# Designing a minibinder for a Kordiimonadales L,D-transpeptidase family protein

Target sequence: MTHWTVTQSIENPTTALMEGPLFKAKCSSGKKGFIPHLDGKEGDQMTPAGTYTVRQVFYRPDRISHPHTKVKIDPLSPDLGWCDDPHHKFYNKLVRLPFSSSHEKLWREDHVYDIIVVISHNDDPVVPFAGSAVFMHLARDDFSPTEGCIAMRLDSMLKFLSMVSVEDPLHFIAS

Starting binder: MTREERIREAIRELEELKEPLMRSLEEDRRRGDGPANRGRQTRKINAIVAVETAIMLLREALA

Co-folded model of the target and the binder:
Amino acid sequence: MTHWTVTQSIENPTTALMEGPLFKAKCSSGKKGFIPHLDGKEGDQMTPAGTYTVRQVFYRPDRISHPHTKVKIDPLSPDLGWCDDPHHKFYNKLVRLPFSSSHEKLWREDHVYDIIVVISHNDDPVVPFAGSAVFMHLARDDFSPTEGCIAMRLDSMLKFLSMVSVEDPLHFIAS
Amino acid sequence: MTREERIREAIRELEELKEPLMRSLEEDRRRGDGPANRGRQTRKINAIVAVETAIMLLREALA
């Protein structure tokens, strides 16, 4: 069991540093900073501080070679979405498209979802309005802030995936 | 051949099929964004996703 930390930067609150054994990676985080996960709300643009585990990984098989990982991993497809309607029974769950309620399309034109790491935020049990679609994914070139996700460069993400296990705690820590 | 050996052979054949699809898609992406080219890209993307999904399901069957 390896402990991973993502610690909000004091000097730049929309960036963070992810650390583990022989691992350091610059990350971008929520544009409004971090919030304790119990205080988080859908659409707050904040990264929920707390302890999580990795549930599943998706990758663009048309863009990324199959990542080496011990975690459950599946190819992404154009018909996958993520429900963010806080009233829906599938709130904060993977859904098939077309989907009649509010959702994100996971097959994007940009590169940020070329790898998606689903973590255990608000998923067992799902609490309505407590937040959805808090992933780890790829950063934009300028490391611009996210809507609450943790984002890093591709090379860092691939290294993390090669080391992580489903038992490993991921600690998202506010400064 | 055993069932396991046939599954491994199918995986190998699917991996070999995927390589030219990836190469052909990359060629289309260099040509630009006309509607006919986007249609060709979409068909190749769907094929790549289907091949990759089949490989993953076959690997699960060996586990």

Every structure and binding effect described here is computed, and none comes from a measurement.

## The binder's second helix

The starting binder is the first reference. Its Met56 packs against target His66, while its Ala47 has no steady contact. Does a candidate with alanine 47 to lysine and methionine 56 to serine gain or lose predicted affinity?

Result: It gains predicted affinity and becomes the reference. Ser56 hydrogen-bonds to target Asp74, and binder Arg59 now packs against target His66. A small polar residue may suit this spot beside a carboxylate. Lys47 makes no steady contact, but the two substitutions are not tested separately.

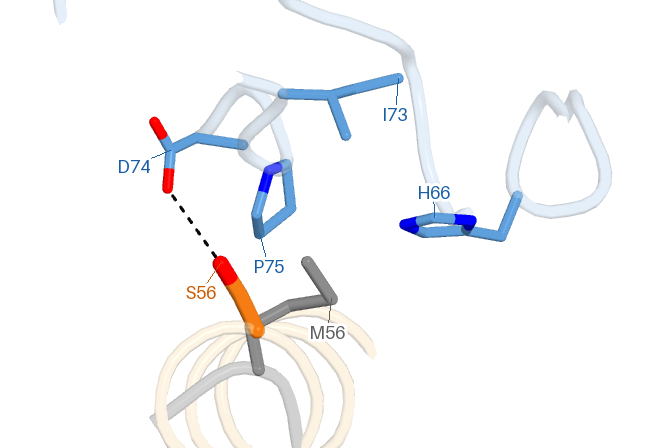
Methionine 56 to serine near target His66, Asp74 and Pro75, with the old side chain gray, the new one orange and target residues blue. The close-ups each come from a single predicted structure, whose polar contacts are dashed; some don't hold up in repeat predictions, and the text doesn't count them.

Binder Val49 rests against target Ser77 and Trp107. Gain, loss or no change from valine 49 to isoleucine?

Result: A predicted loss, so valine stays. Isoleucine keeps those contacts and also reaches target Pro78, which leaves the loss unexplained by the contacts.

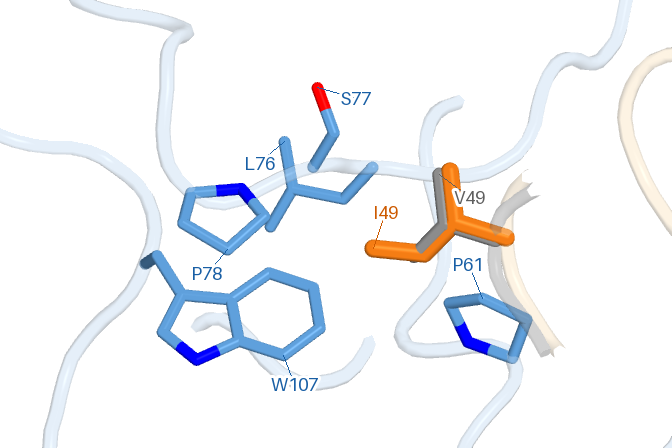
Valine 49 to isoleucine near target Ser77, Pro78 and Trp107.

Binder Glu52 hydrogen-bonds to target Tyr59 and packs against target Pro61 and Pro75. Imagine a candidate differing only by glutamate 52 to alanine. How would its affinity compare?

Result: Higher predicted affinity, making this the new reference. Alanine gives up the hydrogen bond but still touches both prolines, and binder Glu60 gains a salt bridge with target Lys72. Fitting a bulky, charged group between nonpolar rings probably costs more than the hydrogen bond repays.

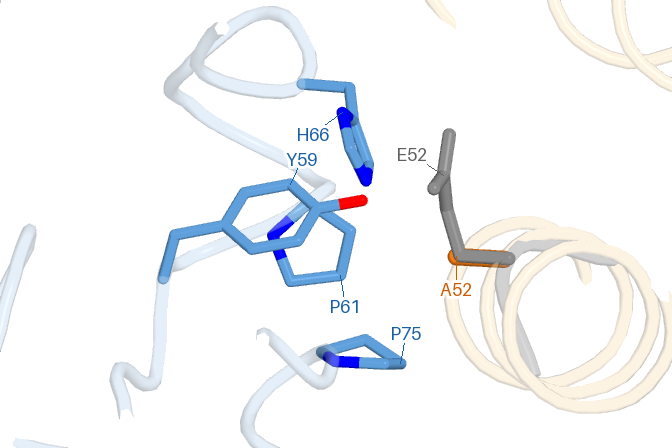
Glutamate 52 to alanine near target Tyr59, Pro61 and Pro75.

## The Pro61 loop and the charges around Asp74

Binder Met22, on the first helix, packs against target Pro61 and Asp62. Binder Glu60 pairs with target Lys72 but lies near the like charge of target Asp74. How do methionine 22 to isoleucine and glutamate 60 to glutamine affect complex formation?

Result: Complex formation is predicted to be disfavoured, and neither substitution is kept. Ile22 only grazes methionine's partners, and Gln60 merely brushes target Ile73 and Asp74. Binder Arg29 loses its hydrogen bond to the target Asp62 backbone, though binder Ile45 reaches target Pro78. Poorer packing, the missing salt bridge or both could be responsible.

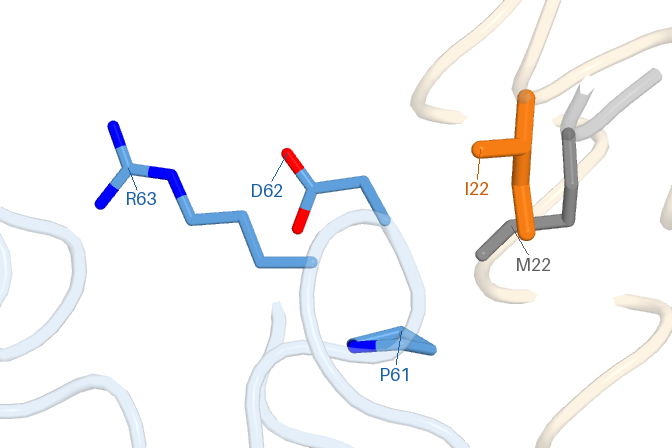
Methionine 22 to isoleucine near target Pro61, Asp62 and Arg63.

Binder Lys18 has no lasting contact with the target. What happens to affinity when lysine 18 to histidine is introduced?

Result: Predicted affinity holds about steady, and the reference stands. His18 hydrogen-bonds to the backbone of target Pro61, but such a bond may do little more than replace one with water.

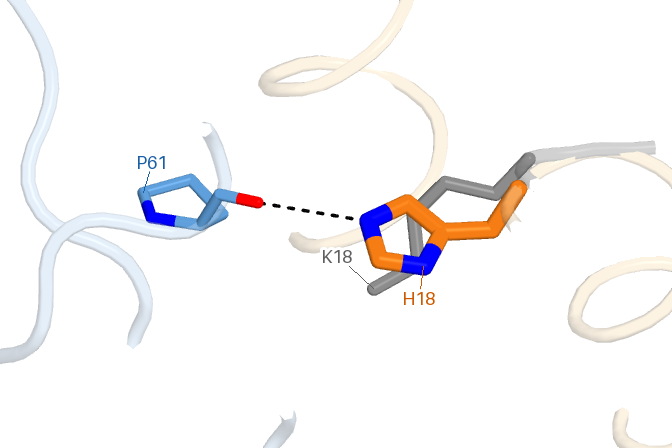
Lysine 18 to histidine near target Pro61.

Binder Leu25 packs against target Asp62, and binder Glu60 still pairs with target Lys72. Does a candidate with leucine 25 to isoleucine and glutamate 60 to lysine gain or lose affinity?

Result: It loses a great deal of predicted affinity and is set aside. Lys60 forms a salt bridge with target Asp74, but Ile25 has no steady contact, and binder Met22 comes away from target Pro61 and Asp62. Isoleucine branches closer to the backbone than leucine and may loosen the first helix's fit, although either substitution could contribute.

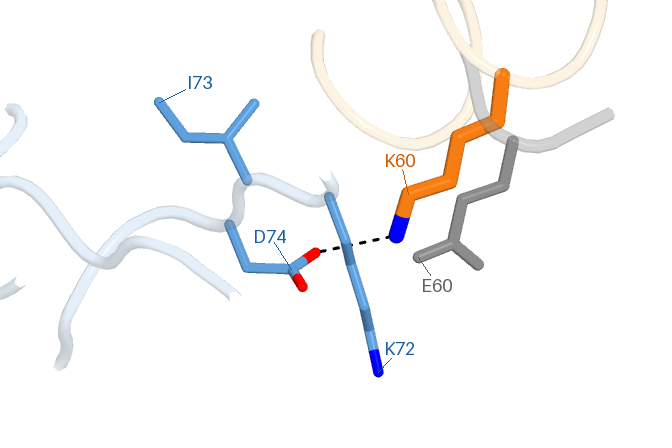
Glutamate 60 to lysine near target Lys72, Ile73 and Asp74.

Binder Arg59 both packs against and hydrogen-bonds to target His66. Gain, loss or no change from arginine 59 to phenylalanine?

Result: Essentially no predicted change, so arginine remains. Phenylalanine keeps the packing without the hydrogen bond. Binder Lys18, Ile45 and Ile55 gain contacts, while binder Met22, Arg29 and Ser56 lose some. These shifts may cancel, and either flat group seems able to lie against the histidine.

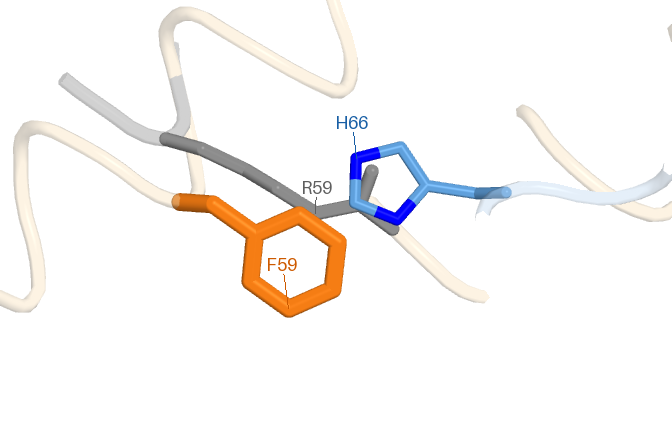
Arginine 59 to phenylalanine near target His66.

Binder Leu25 touches target Asp62. Binder Arg29 forms a salt bridge and a backbone hydrogen bond with the same aspartate, close to target Arg60 and Arg63, and binder Glu60 pairs with target Lys72. How would affinity compare after leucine 25 to aspartate, arginine 29 to lysine and glutamate 60 to arginine?

Result: Far lower predicted affinity, with no reliable binding geometry, so the reference is unchanged. Asp25 would put a negative charge beside target Asp62, and lysine offers fewer hydrogen-bond donors than arginine. Both are plausible causes, but no substitution is isolated.

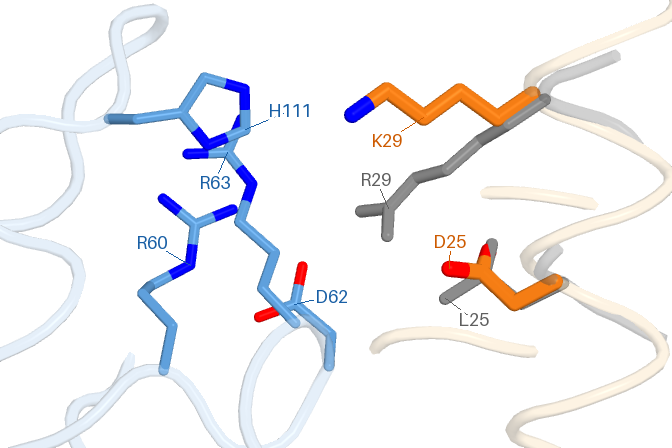
Arginine 29 to lysine and leucine 25 to aspartate, laid onto the earlier design's pose near target Arg60, Asp62 and Arg63.

## Around target Pro61 and Pro75

In the reference, Lys18 lacks a steady partner, Val49 touches target Ser77 and Trp107, and Glu60 sits by target Lys72 and Asp74. What do lysine 18 to histidine, valine 49 to isoleucine and glutamate 60 to arginine together do to complex formation?

Result: Complex formation is predicted to be favoured, and all three enter the reference. His18 bonds to the target Pro61 backbone, Ile49 keeps valine's partners, and binder Arg60 forms a salt bridge with target Asp74. Binder Met22 shifts to target Arg63 and Ile64, binder Ile55 meets target His66, and binder Arg29 loses its backbone hydrogen bond.

Neither His18 nor Ile49 helps alone, so turning repulsion from target Asp74 into attraction is a tempting explanation. Yet arginine also appears in the previous candidate, and the gain can be assigned only to the combination.

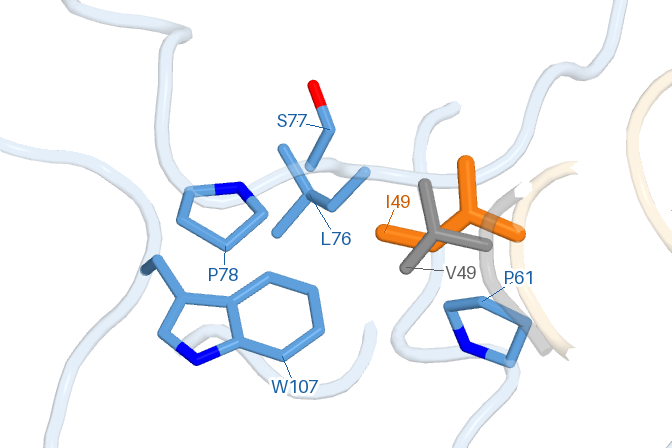
Valine 49 to isoleucine near target Ser77, Pro78 and Trp107.

Binder Ile49 now lies against target Ser77 and Trp107, binder Ala52 against target Pro61 and Pro75, and binder Arg60 pairs with target Asp74. What happens to affinity with isoleucine 49 to threonine, alanine 52 to asparagine and arginine 60 to lysine?

Result: Predicted affinity falls sharply, and the candidate is dropped. The model cannot place it with confidence. Threonine and asparagine bring polar groups to largely nonpolar contacts, and asparagine may also crowd the prolines, though their separate effects are unknown.

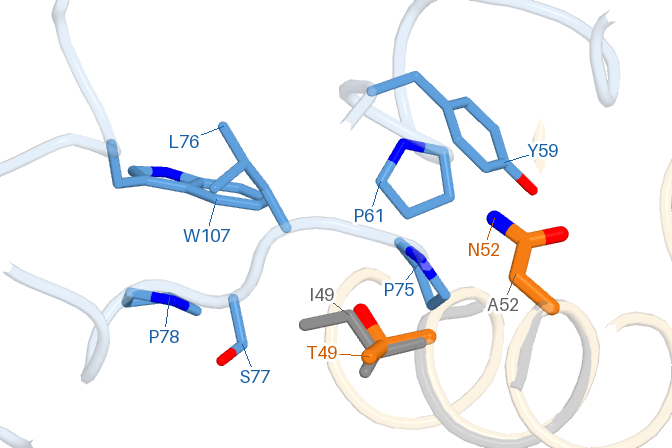
Alanine 52 to asparagine and isoleucine 49 to threonine, laid onto the earlier design's pose near target Pro61, Pro75, Ser77 and Trp107.

Binder Ile48 packs against target Pro61 and Asp62. Does the candidate with isoleucine 48 to valine gain or lose affinity?

Result: It loses heavily in predicted affinity, with no dependable arrangement on the target, so isoleucine stays. Valine is only one carbon smaller, suggesting that isoleucine's full reach is needed to seat the helix against the proline.

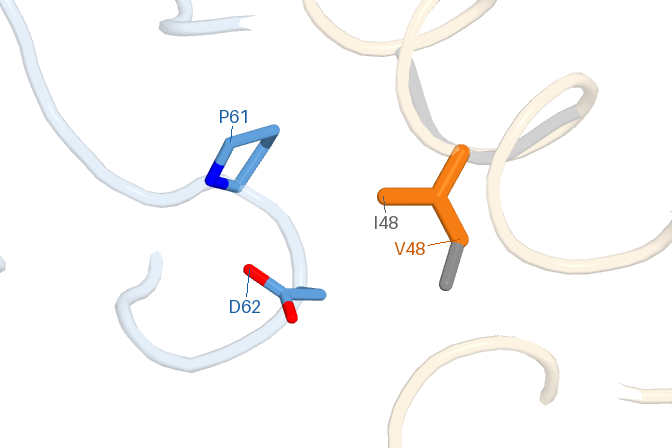
Isoleucine 48 to valine, laid onto the earlier design's pose near target Pro61 and Asp62.

Binder Met22 touches target Arg63 and Ile64, binder Leu25 touches target Asp62, and binder Arg60 pairs with target Asp74. Gain, loss or no change from methionine 22 to aspartate, leucine 25 to alanine and arginine 60 to glutamine?

Result: A large predicted loss, and nothing is carried forward. The modelled complex is too uncertain to show contacts. Removing two sizeable nonpolar side chains and a positive charge probably weakens both helices' hold at once.

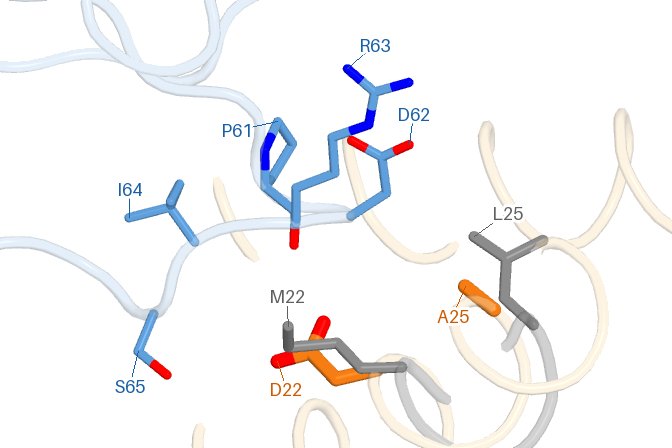
Methionine 22 to aspartate and leucine 25 to alanine near target Pro61, Asp62, Arg63 and Ile64.

Binder His18 bonds to the target Pro61 backbone, binder Ile49 meets target Ser77 and Trp107, and binder Ala52 meets both target prolines, Pro61 and Pro75. How would affinity compare after histidine 18 to tyrosine, isoleucine 49 to methionine and alanine 52 to leucine?

Result: Much lower predicted affinity than the reference, which is retained. No convincing complex emerges. Leucine may be too large for the space by the prolines despite being nonpolar, but the other substitutions could share the blame.

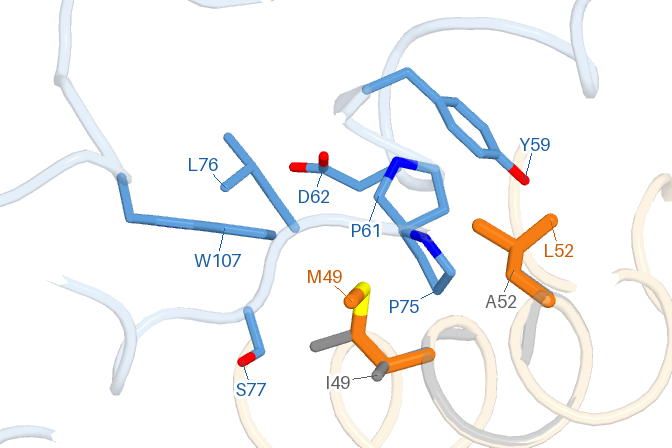
Isoleucine 49 to methionine and alanine 52 to leucine, laid onto the earlier design's pose near target Pro61, Pro75, Ser77 and Trp107.

With binder Ala52 still against target Pro61 and Pro75, how does alanine 52 to aspartate alone affect complex formation?

Result: Complex formation is predicted to be strongly disfavoured, with no trustworthy placement, and alanine stays. Aspartate would probably bury a charge against the proline rings, without glutamate's reach toward target Tyr59.

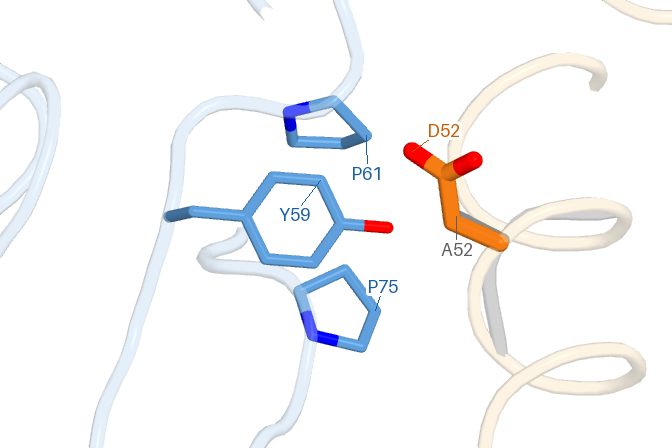
Alanine 52 to aspartate, laid onto the earlier design's pose near target Tyr59, Pro61 and Pro75.

The methyl group of binder Ala52 packs against those same prolines. What happens to affinity when alanine 52 to glycine is introduced?

Result: Predicted affinity rises, and this candidate becomes the reference. Gly52 only skims target Tyr59, His66 and Pro75. However, binder Ser56 gains a backbone hydrogen bond with target His66, and binder Arg59 bonds to the target Pro67 backbone, while binder Met22 leaves target Ile64. Glycine usually costs helix stability, but here it may let the helix settle closer.

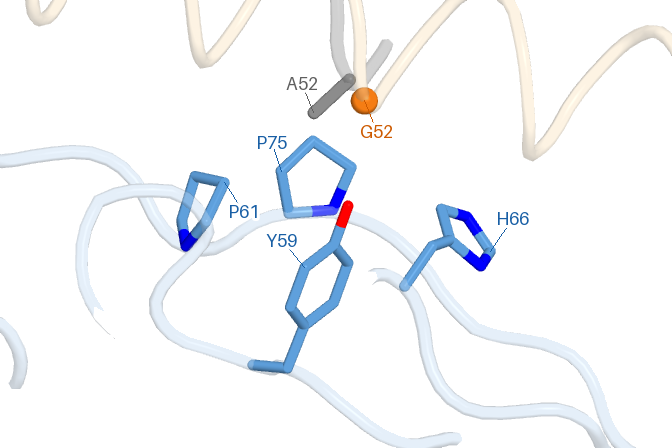
Alanine 52 to glycine near target Tyr59, Pro61, His66 and Pro75.

## The target stretch from Lys72 to Ser77

Binder Arg60 pairs with target Asp74 and hydrogen-bonds to the target Ile73 backbone, despite the like charge of nearby target Lys72. Does the candidate with arginine 60 to leucine gain or lose affinity?

Result: It loses predicted affinity, so arginine is kept. Leucine finds no steady contact, suggesting that arginine's polar interactions outweigh any repulsion from the lysine.

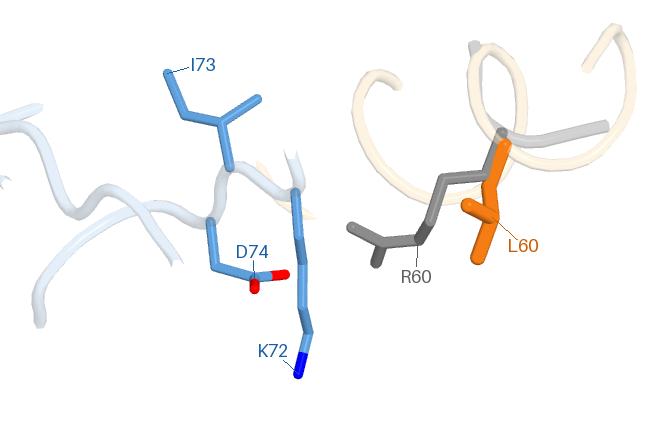
Arginine 60 to leucine near target Lys72, Ile73 and Asp74.

Binder Ile49 now packs against target Pro75 and Ser77. Gain, loss or no change from isoleucine 49 to valine?

Result: Little or no predicted change, and the reference stands. Valine touches only target Ser77, so the proline contact seems to add little. Valine's earlier advantage does not recur, suggesting that the preference depends on the surrounding residues.

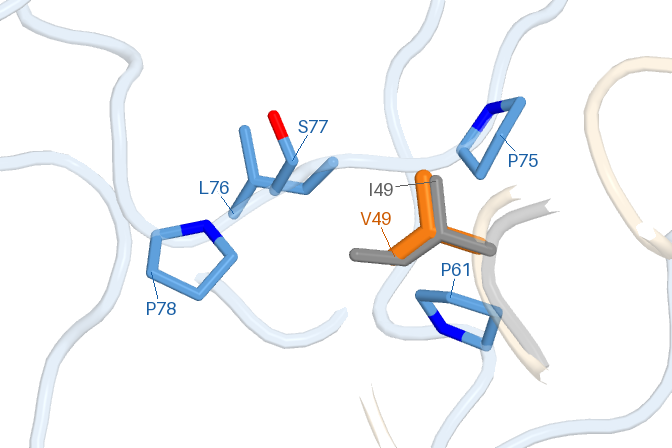
Isoleucine 49 to valine near target Pro75 and Ser77.

## What the target wants from a binder

The best design carries lysine 18 to histidine, alanine 47 to lysine, valine 49 to isoleucine, glutamate 52 to glycine, methionine 56 to serine and glutamate 60 to arginine. It is predicted to bind far better than the starting binder, with a confidently modelled interface.

Best design: MTREERIREAIRELEELHEPLMRSLEEDRRRGDGPANRGRQTRKINKIIAVGTAISLLRRALA

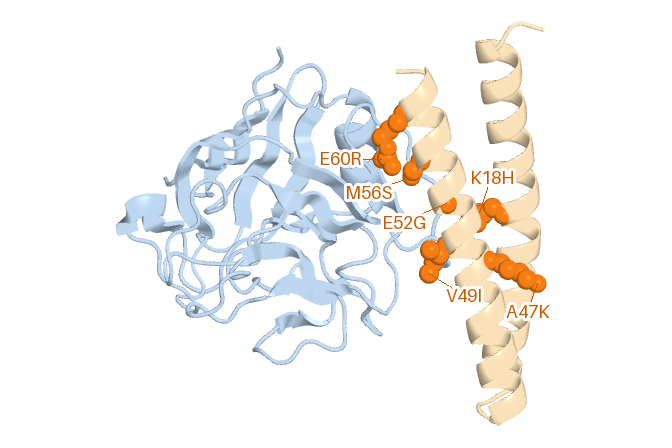
The whole final complex, with the target pale blue, the binder pale orange and side chains that differ from the start as orange spheres.

The predictions favour a close fit around target Pro61 and Pro75. Binder position 48 wants isoleucine, and position 52 as little side chain as possible, with glycine ahead of alanine and alanine ahead of glutamate. Position 49 accepts valine or isoleucine, beside binder Ile45 on target Trp107.

Further along that helix, they favour small, polar Ser56 and the positive charge of binder Arg60, which engage target His66, Ile73 and Asp74. Binder Ile55 and either arginine or phenylalanine at 59 cover target His66.

On the first helix, they favour keeping nonpolar Met22 and Leu25 against target Arg63 and Asp62, with Arg29 pairing with that aspartate, although these positions are varied only in combinations. His18 adds a hydrogen bond but little predicted benefit alone.

The predictions argue against shortening binder Ile48, putting charge or bulk at position 52, placing leucine at 60, and stripping the first helix of its nonpolar contacts.